Minibinder design against ThiS

The target is the thiamine biosynthesis protein ThiS from Chloroflexota.

Target sequence: MKVIIRNPNREIFEMPGEVNVETLLKDLDFNPEQVLVIRENELLTRDIVIGDNDTVEILRAISGGTYEM

Starting minibinder sequence: EEDRDRRDREDRERRERRELEERIEERIRQTRADLEILRRLFRKLEEMAERGKISPEEFRQFMHIILKNYNSLERQERFLEGELEELEERER

Co-folded model of the target and the binder:
């Protein structure tokens, strides 16, 4: 799968697919309660499986109003 | 020679100010793009809830993340717009 992290800094990388959202977030050390995972403009719930050919975006909950000034 | 040094300093300062303005303008554009993404996600989250595709707890969690980011980015946009306006006033 192709993974795009949009915030705080944009990162793009690839990982093996056929994992659900919960497993993906654990592997990346994200708290599932603080992130959104998006595929093709759809919000994915924790149980949704992401395939090898999928592209997903991750948005994190960010406190504070200023991204790195 | 002293007049040349003053002109060189003034030219450098003008260039640096323009570069700062361009950075702020780019950050405003990026902030606005992210706000638009969050508006789309808000509409999508509501649609998912209406169709029963998410639990009430999932809805609350996703809504919290969306609103927190939206509020932070709105404040950032206003701050950046104020910074740019101040720089433009100095040029007048």
């Amino acid at each position: 799968m192709k993974v795009i992290i949009r915030n705080p800094n944009r990162e793009i990388f690839e990982m093996p697919g056929e994992v659900n959202v919960e497993t993906l977030l654990k592997d990346l050390d994200f708290n599932p309660e603080q992130v959104l995972v998006i595929r093709e403009n759809e919000l994915l719930t924790r149980d949704i499986v992401i395939g090898d050919n999928d592209t997903v975006e991750i948005l994190r909950a960010i406190s504070g109003g200023t991204y790195e000034m | 020679e002293e007049d040349r040094d003053r002109r060189d300093r003034e030219d450098r300062e003008r260039r640096e100010r323009r570069e700062l303005e361009e950075r702020i303008e780019e950050r405003i554009r990026q902030t606005r793009a992210d706000l638009e993404i969050l508006r789309r996600l808000f509409r999508k989250l509501e649609e998912m809830a209406e169709r029963g595709k998410i639990s009430p707890e999932e809805f609350r969690q996703f809504m919290h993340i969306i609103l927190k980011n939206y509020n932070s980015l709105e404040r950032q946009e206003r701050f950046l717009e104020g910074e740019l306006e101040e720089l433009e006033e100095r040029e007048r």

All structures and binding outcomes here are computational predictions, and none has been measured.

When introduced into this binder, leucine in place of Phe79 has no real effect on predicted binding. Neither side chain makes a consistent contact with the target from this position in helix 2, so the aromatic ring seems to contribute little. Elsewhere, binder Ile65 loses its contact with target Ala61 at no evident cost. The starting design remains the parent sequence.

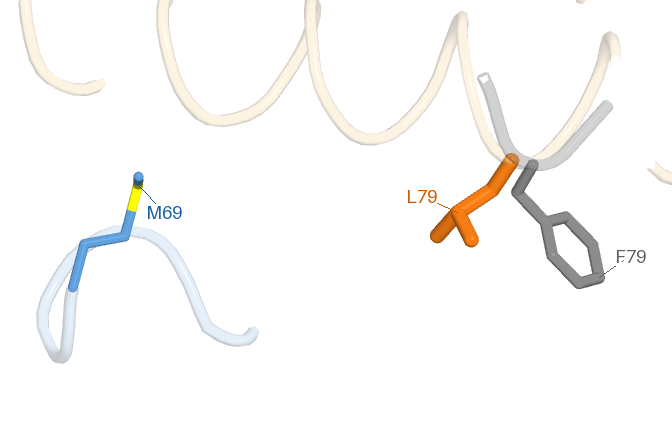
Leucine in place of binder Phe79 near target Met69, with the old side chain in gray, the new one in orange and the target in blue. The close-ups each come from a single predicted structure, whose polar contacts are dashed; the text goes by what most predictions agree on, which may be fewer bonds.

Phenylalanine in place of Arg27, together with serine in place of Gln61, probably impairs binding, going by the prediction. In the parent sequence, Arg27 in helix 1 only grazes target Thr66 and Met69, and Gln61 in helix 2 grazes target Glu33 and Arg46. The mutant cannot be placed reliably on the target. Such faint contacts do not explain the loss, and neither mutation can be blamed alone. Both are dropped.

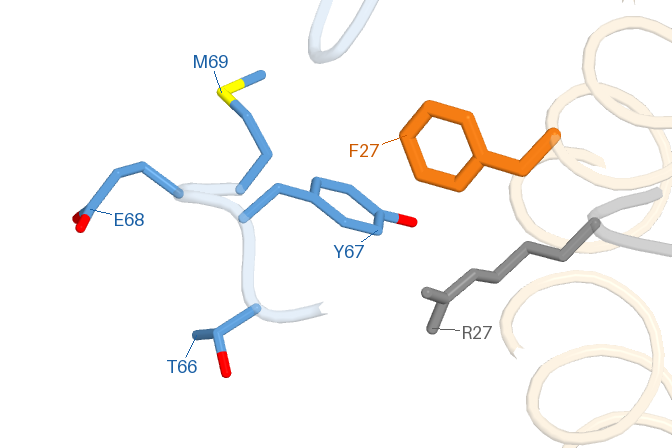
Phenylalanine in place of binder Arg27, with target Thr66, Tyr67, Glu68 and Met69.

The modelled interaction made by the mutant with tyrosine in place of Glu58 keeps roughly the strength of the parent sequence. Both side chains rest against target Thr45 from helix 2, which suggests that this contact neither needs a negative charge nor profits from a ring. Glu58 stays.

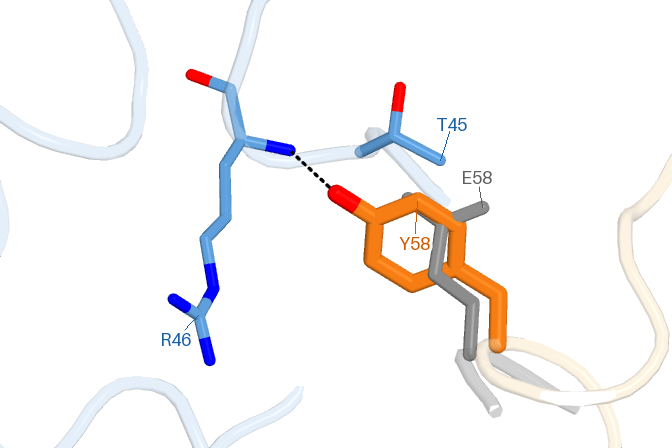
Tyrosine in place of binder Glu58, with target Thr45 and Arg46.

Our model suggests that leucine in place of Ile37 enhances recognition of the target. This helix 1 residue lies against target Arg6 before and after, so the gain does not come from a new partner. Leucine branches farther from the backbone than isoleucine and generally suits a helix better, and it may also fit more comfortably along the hydrocarbon part of the arginine. This mutant becomes the parent sequence.

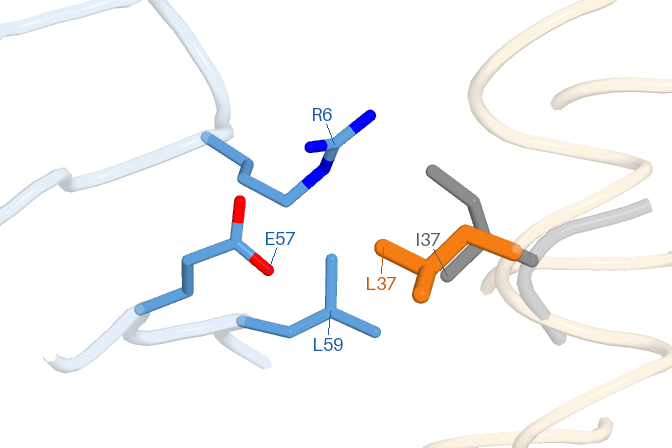
Leucine in place of binder Ile37, with target Arg6, Glu57 and Leu59.

The binder is altered by valine in place of Ile66, and its predicted grip on the target stays about as it was. Isoleucine in helix 2 packs against target Leu36, which valine, one carbon smaller, only just reaches. Binder Leu41 also loses contact with target Leu43. The thinner packing appears tolerable but brings no advantage, and Ile66 is retained.

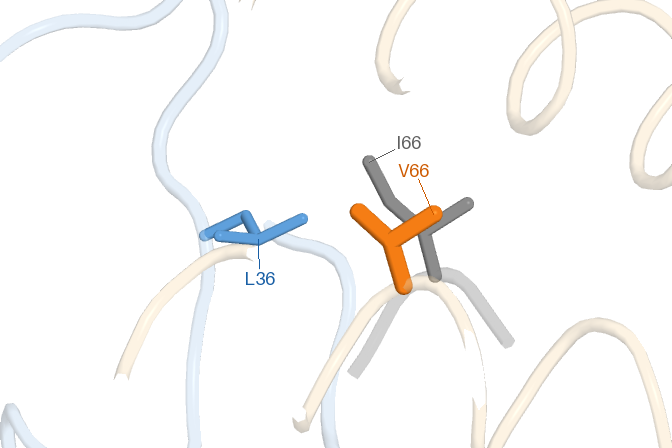
Valine in place of binder Ile66, with target Leu36.

Against the target, arginine in place of Lys53 combined with valine in place of Ile66 makes for an essentially unchanged binder in the prediction. Lys53, in the binder's loop, brushes target Thr45, while arginine keeps the positive charge but finds no lasting partner. Valine again has only a marginal contact with target Leu36. Neither mutation is carried forward.

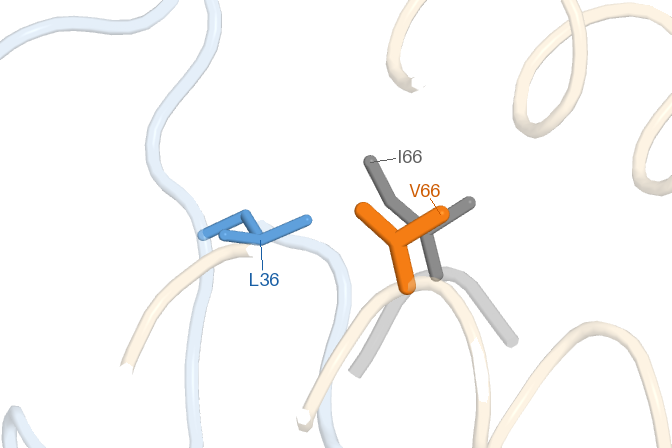
Valine in place of binder Ile66 in the double mutant, with target Leu36.

When introduced into helix 2, arginine in place of Lys68 has no appreciable effect on computed binding. The lysine donates a hydrogen bond to the backbone of target Ile62, whereas arginine merely skims target Ile62 and Ser63. That bond therefore seems to be worth little, perhaps because water can satisfy the same groups. The parent sequence keeps Lys68.

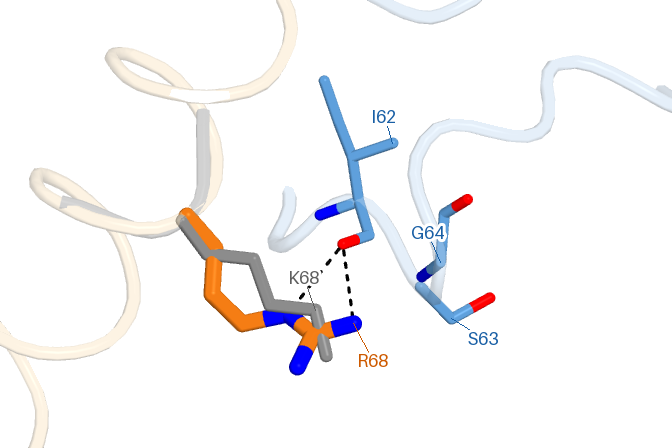
Arginine in place of binder Lys68, with target Ile62, Ser63 and Gly64.

Phenylalanine in place of Leu45 probably impairs binding, and the predicted loss is large. Leucine in helix 1 makes a hydrophobic contact with target Leu43, but the mutant yields no trustworthy arrangement of the complex, so its contacts are unknown. One plausible reading is that the larger, rigid ring does not fit here and disturbs either the interface or the packing of the binder's own helices. Leu45 stays.

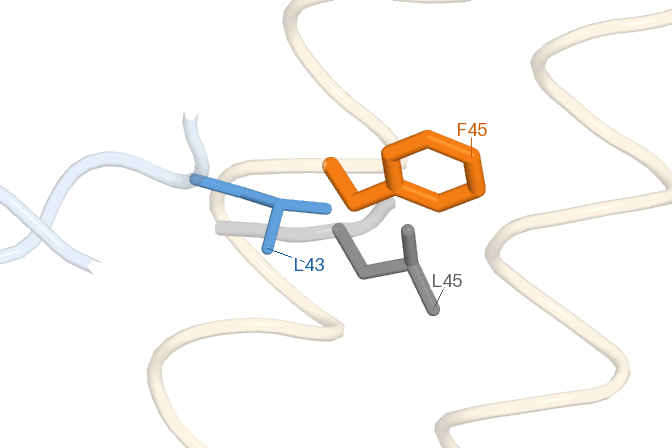
Phenylalanine in place of binder Leu45, with target Leu43.

With threonine in place of Ala33, the interaction is expected to keep about the strength it has in the parent sequence. Both residues sit in helix 1 at the very edge of contact with target Arg6, and the added hydroxyl and methyl groups pick up no further partner. The mutation is not kept.

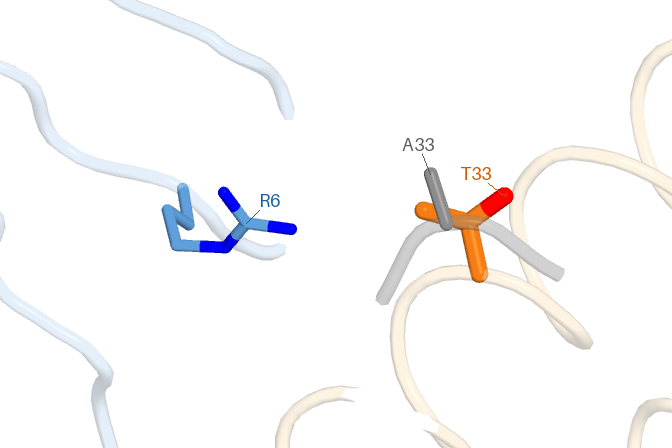
Threonine in place of binder Ala33, with target Arg6.

Our model suggests that tryptophan in place of both Leu37 and Asn69 hinders recognition of the target. In helix 1, Trp37 keeps the contact with target Arg6 and extends to target Ile38 and Leu59. In helix 2, Asn69 hydrogen-bonds to target Asn7 and the backbone of target Arg60, and lies against target Ile62. Trp69 preserves the backbone bond and the Ile62 contact and adds target Leu59, but it leans on Asn7 without a hydrogen bond.

Touching more of the target is thus no guarantee of a better design. Crowding by the large rings or the lost hydrogen bond could be responsible, and the effects of the two mutations cannot be separated. Both are discarded.

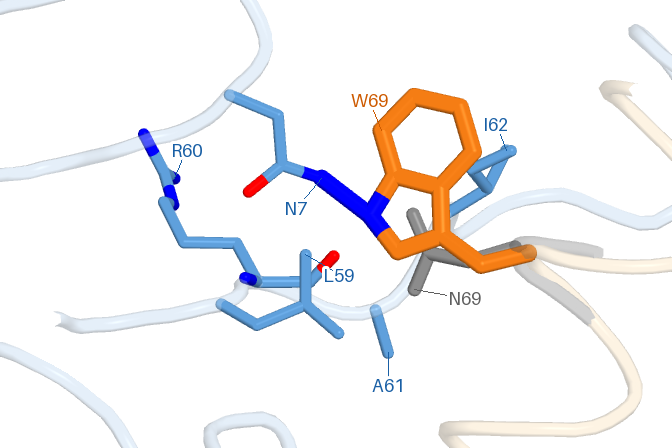
Tryptophan in place of binder Asn69, with target Asn7, Leu59, Arg60, Ala61 and Ile62.

The binder is altered by aspartate in place of Met48 and asparagine in place of Gln61, which leaves its modelled grip much as it was. Met48 in helix 1 touches target Leu43 and Gln61 in helix 2 touches target Glu33, while neither shorter replacement holds a stable contact. Binder Leu45 also lets go of target Leu43, but binder Leu41 gains contact with target Asn41 and Glu42, which may offset the losses. The parent sequence is unchanged.

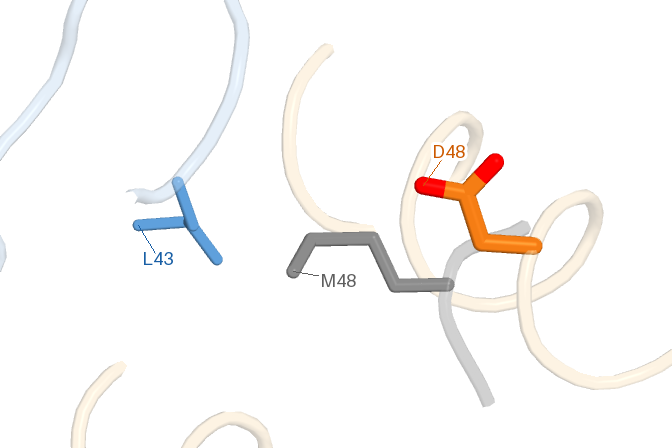
Aspartate in place of binder Met48, with target Leu43.

Against the target, methionine in place of Lys68 is predicted to make for an equivalent binder. Methionine is long and flexible like lysine, but it lacks the amino group that bonds to the backbone of target Ile62 and meets that residue only lightly. As with arginine, losing the bond has no clear cost. Lys68 again stays.

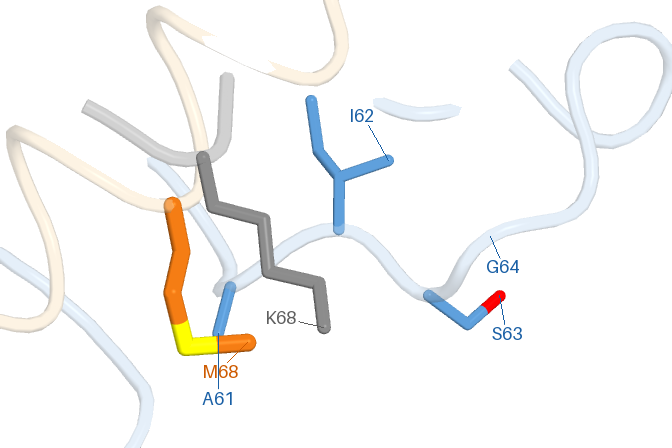
Methionine in place of binder Lys68, with target Ala61, Ile62, Ser63 and Gly64.

When introduced into this binder, histidine in place of Leu73 improves predicted binding to the target. Leucine has no consistent partner from this helix 2 position, whereas histidine hydrogen-bonds to target Asn7 and packs against target Ile62. A compact ring with polar nitrogens seems well suited to a site where an amide and a hydrophobic side chain lie close together.

Nearby, binder Asn69 gains packing with target Arg60, and binder Gln76 with target Ile62. In helix 1, Leu45 and Met48 both lose contact with target Leu43, so the binder may be settling toward the target loops around Asn7 and Ile62. This mutant, carrying Leu37 and His73, becomes the parent sequence.

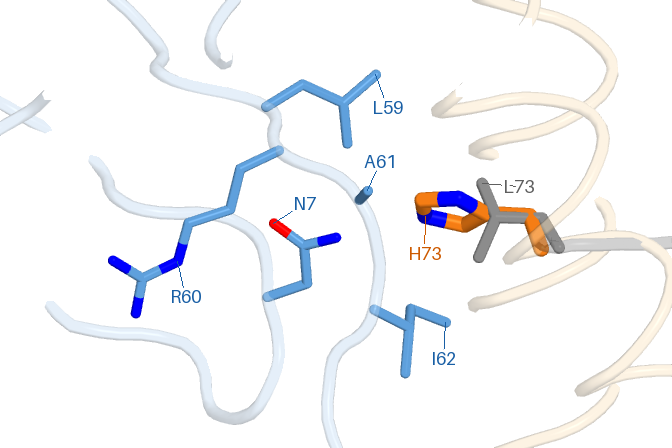
Histidine in place of binder Leu73, with the old binder laid onto the new pose beside target Asn7, Leu59, Arg60, Ala61 and Ile62.

Phenylalanine in place of His73 probably impairs binding, according to the model. The new ring rests against target Asn7 and Leu59, but cannot form histidine's hydrogen bond and no longer meets target Ile62. Binder Ser72 and Gln76 also lose their contacts with Ile62, and binder Asn69 its packing with target Arg60. A ring alone is apparently not enough, and histidine's polarity or smaller size is likely to matter. His73 is retained.

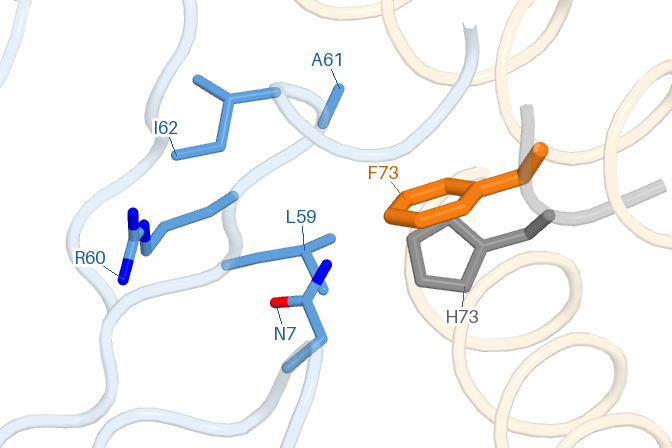
Phenylalanine in place of binder His73, with target Asn7, Leu59, Arg60, Ala61 and Ile62.

The computed interaction of the mutant with phenylalanine in place of Lys68 is about as strong as that of the parent sequence. Lysine now lies against target Ala61, and phenylalanine does the same, although binder Ser72 loses contact with target Ile62. Charged, aliphatic and aromatic side chains have all fared alike at position 68, which points to a permissive site. The mutation is not adopted.

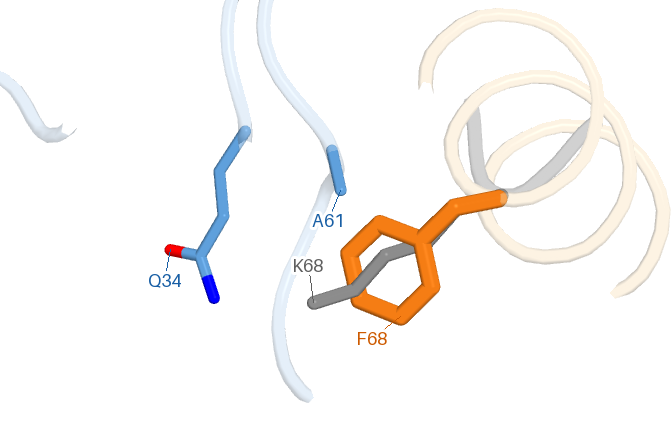
Phenylalanine in place of binder Lys68, with target Gln34 and Ala61.

Our model suggests that asparagine in place of Lys44, together with tyrosine in place of Gln76, enhances recognition of the target. In helix 1, Asn44 gives up lysine's salt bridge with target Glu42 but still packs against it, and its amide forms a hydrogen bond to the backbone of target Leu43. In helix 2, Tyr76 keeps glutamine's contact with target Ile62 and also reaches target Tyr67.

Elsewhere, binder Arg27 gains hydrogen bonds to target Asn9 and the backbone of target Pro8, and binder Asn69 comes against target Leu36. The new hydrogen bonds and the broader aromatic surface could each help, but neither mutation is tested alone. Both enter the parent sequence.

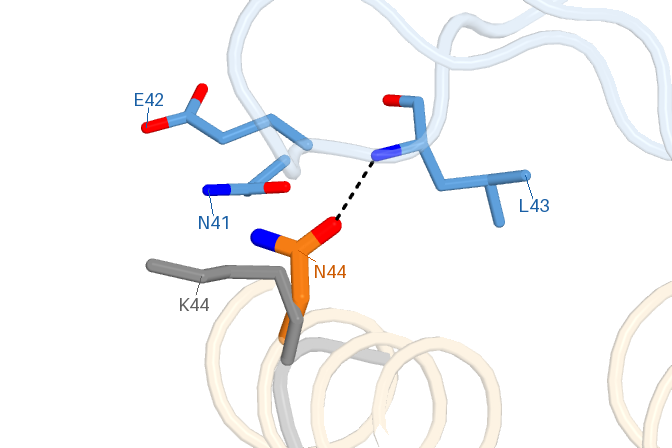
Asparagine in place of binder Lys44, with target Asn41, Glu42 and Leu43.

The binder is altered by glutamine in place of Met48, and its expected grip on the target hardly changes. Methionine by now only brushes target Leu43 and Thr45, while glutamine forms a hydrogen bond to the backbone of Leu43. The bond may do no more than repay the cost of taking the amide out of water. Met48 stays.

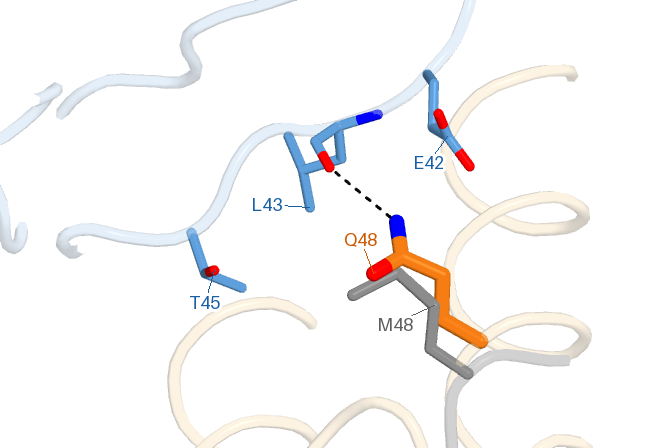
Glutamine in place of binder Met48, with target Glu42, Leu43 and Thr45.

Against the target, valine in place of Glu83 makes for a binder with much the same predicted strength. Neither residue keeps up a contact with the target from this part of helix 2, which is probably why removing the charge matters so little. The mutation is not kept.

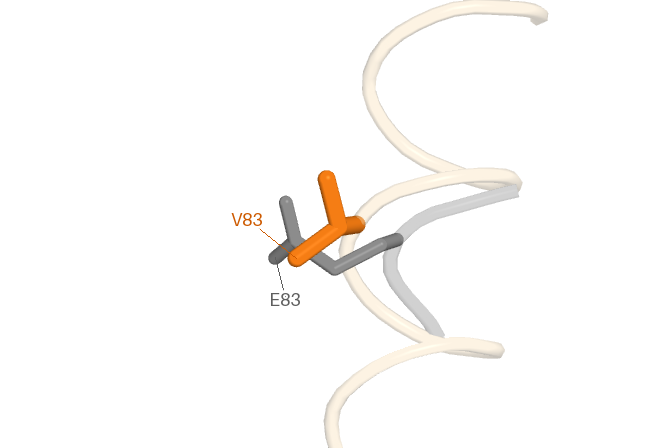
Valine in place of binder Glu83, with no target residue close enough to be drawn.

The best design overall has leucine in place of Ile37, asparagine in place of Lys44, histidine in place of Leu73 and tyrosine in place of Gln76. It is predicted to bind far better than the starting design, and its interface is modelled with confidence.

Final sequence: EEDRDRRDREDRERRERRELEERIEERIRQTRADLELLRRLFRNLEEMAERGKISPEEFRQFMHIILKNYNSHERYERFLEGELEELEERER

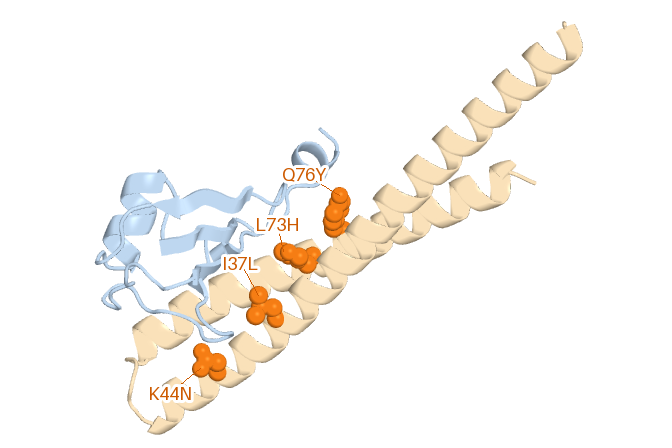
The whole final complex, with the target in pale blue, the binder in pale orange and the side chains that differ from the start as orange spheres.

The predictions favor a binder that covers the hydrophobic residues of the target's strands with medium-sized aliphatic side chains. Binder Leu37 and Leu41 meet target Ile38, binder Leu38 meets target Leu59, and binder Ile65 and Ile66 meet target Leu36. Binder Phe62 extends this surface to target Leu43 and Thr45. Target Arg6 takes a salt bridge from binder Asp34 and packing from binder position 37, where leucine is preferred to isoleucine.

Along the target's loops, the predictions favor compact polar side chains that both pack and form hydrogen bonds. The clearest case is binder His73, which bonds to target Asn7, while binder Asn69 and Ser72 bond to the backbone of target Ala61 and Ile62, respectively. Binder Asn44 and Tyr76 are favored as a pair, offering an amide to the backbone of target Leu43 and a ring to target Ile62 and Tyr67. With them, binder Arg27 reaches target Pro8 and Asn9.

The predictions disfavor phenylalanine at binder position 45 most strongly, and also phenylalanine in place of His73, tryptophans at 37 and 69 together, and Phe27 combined with Ser61. The mutations tried at binder positions 33, 48, 53, 58, 66, 68, 79 and 83 appear tolerated but offer no predicted gain.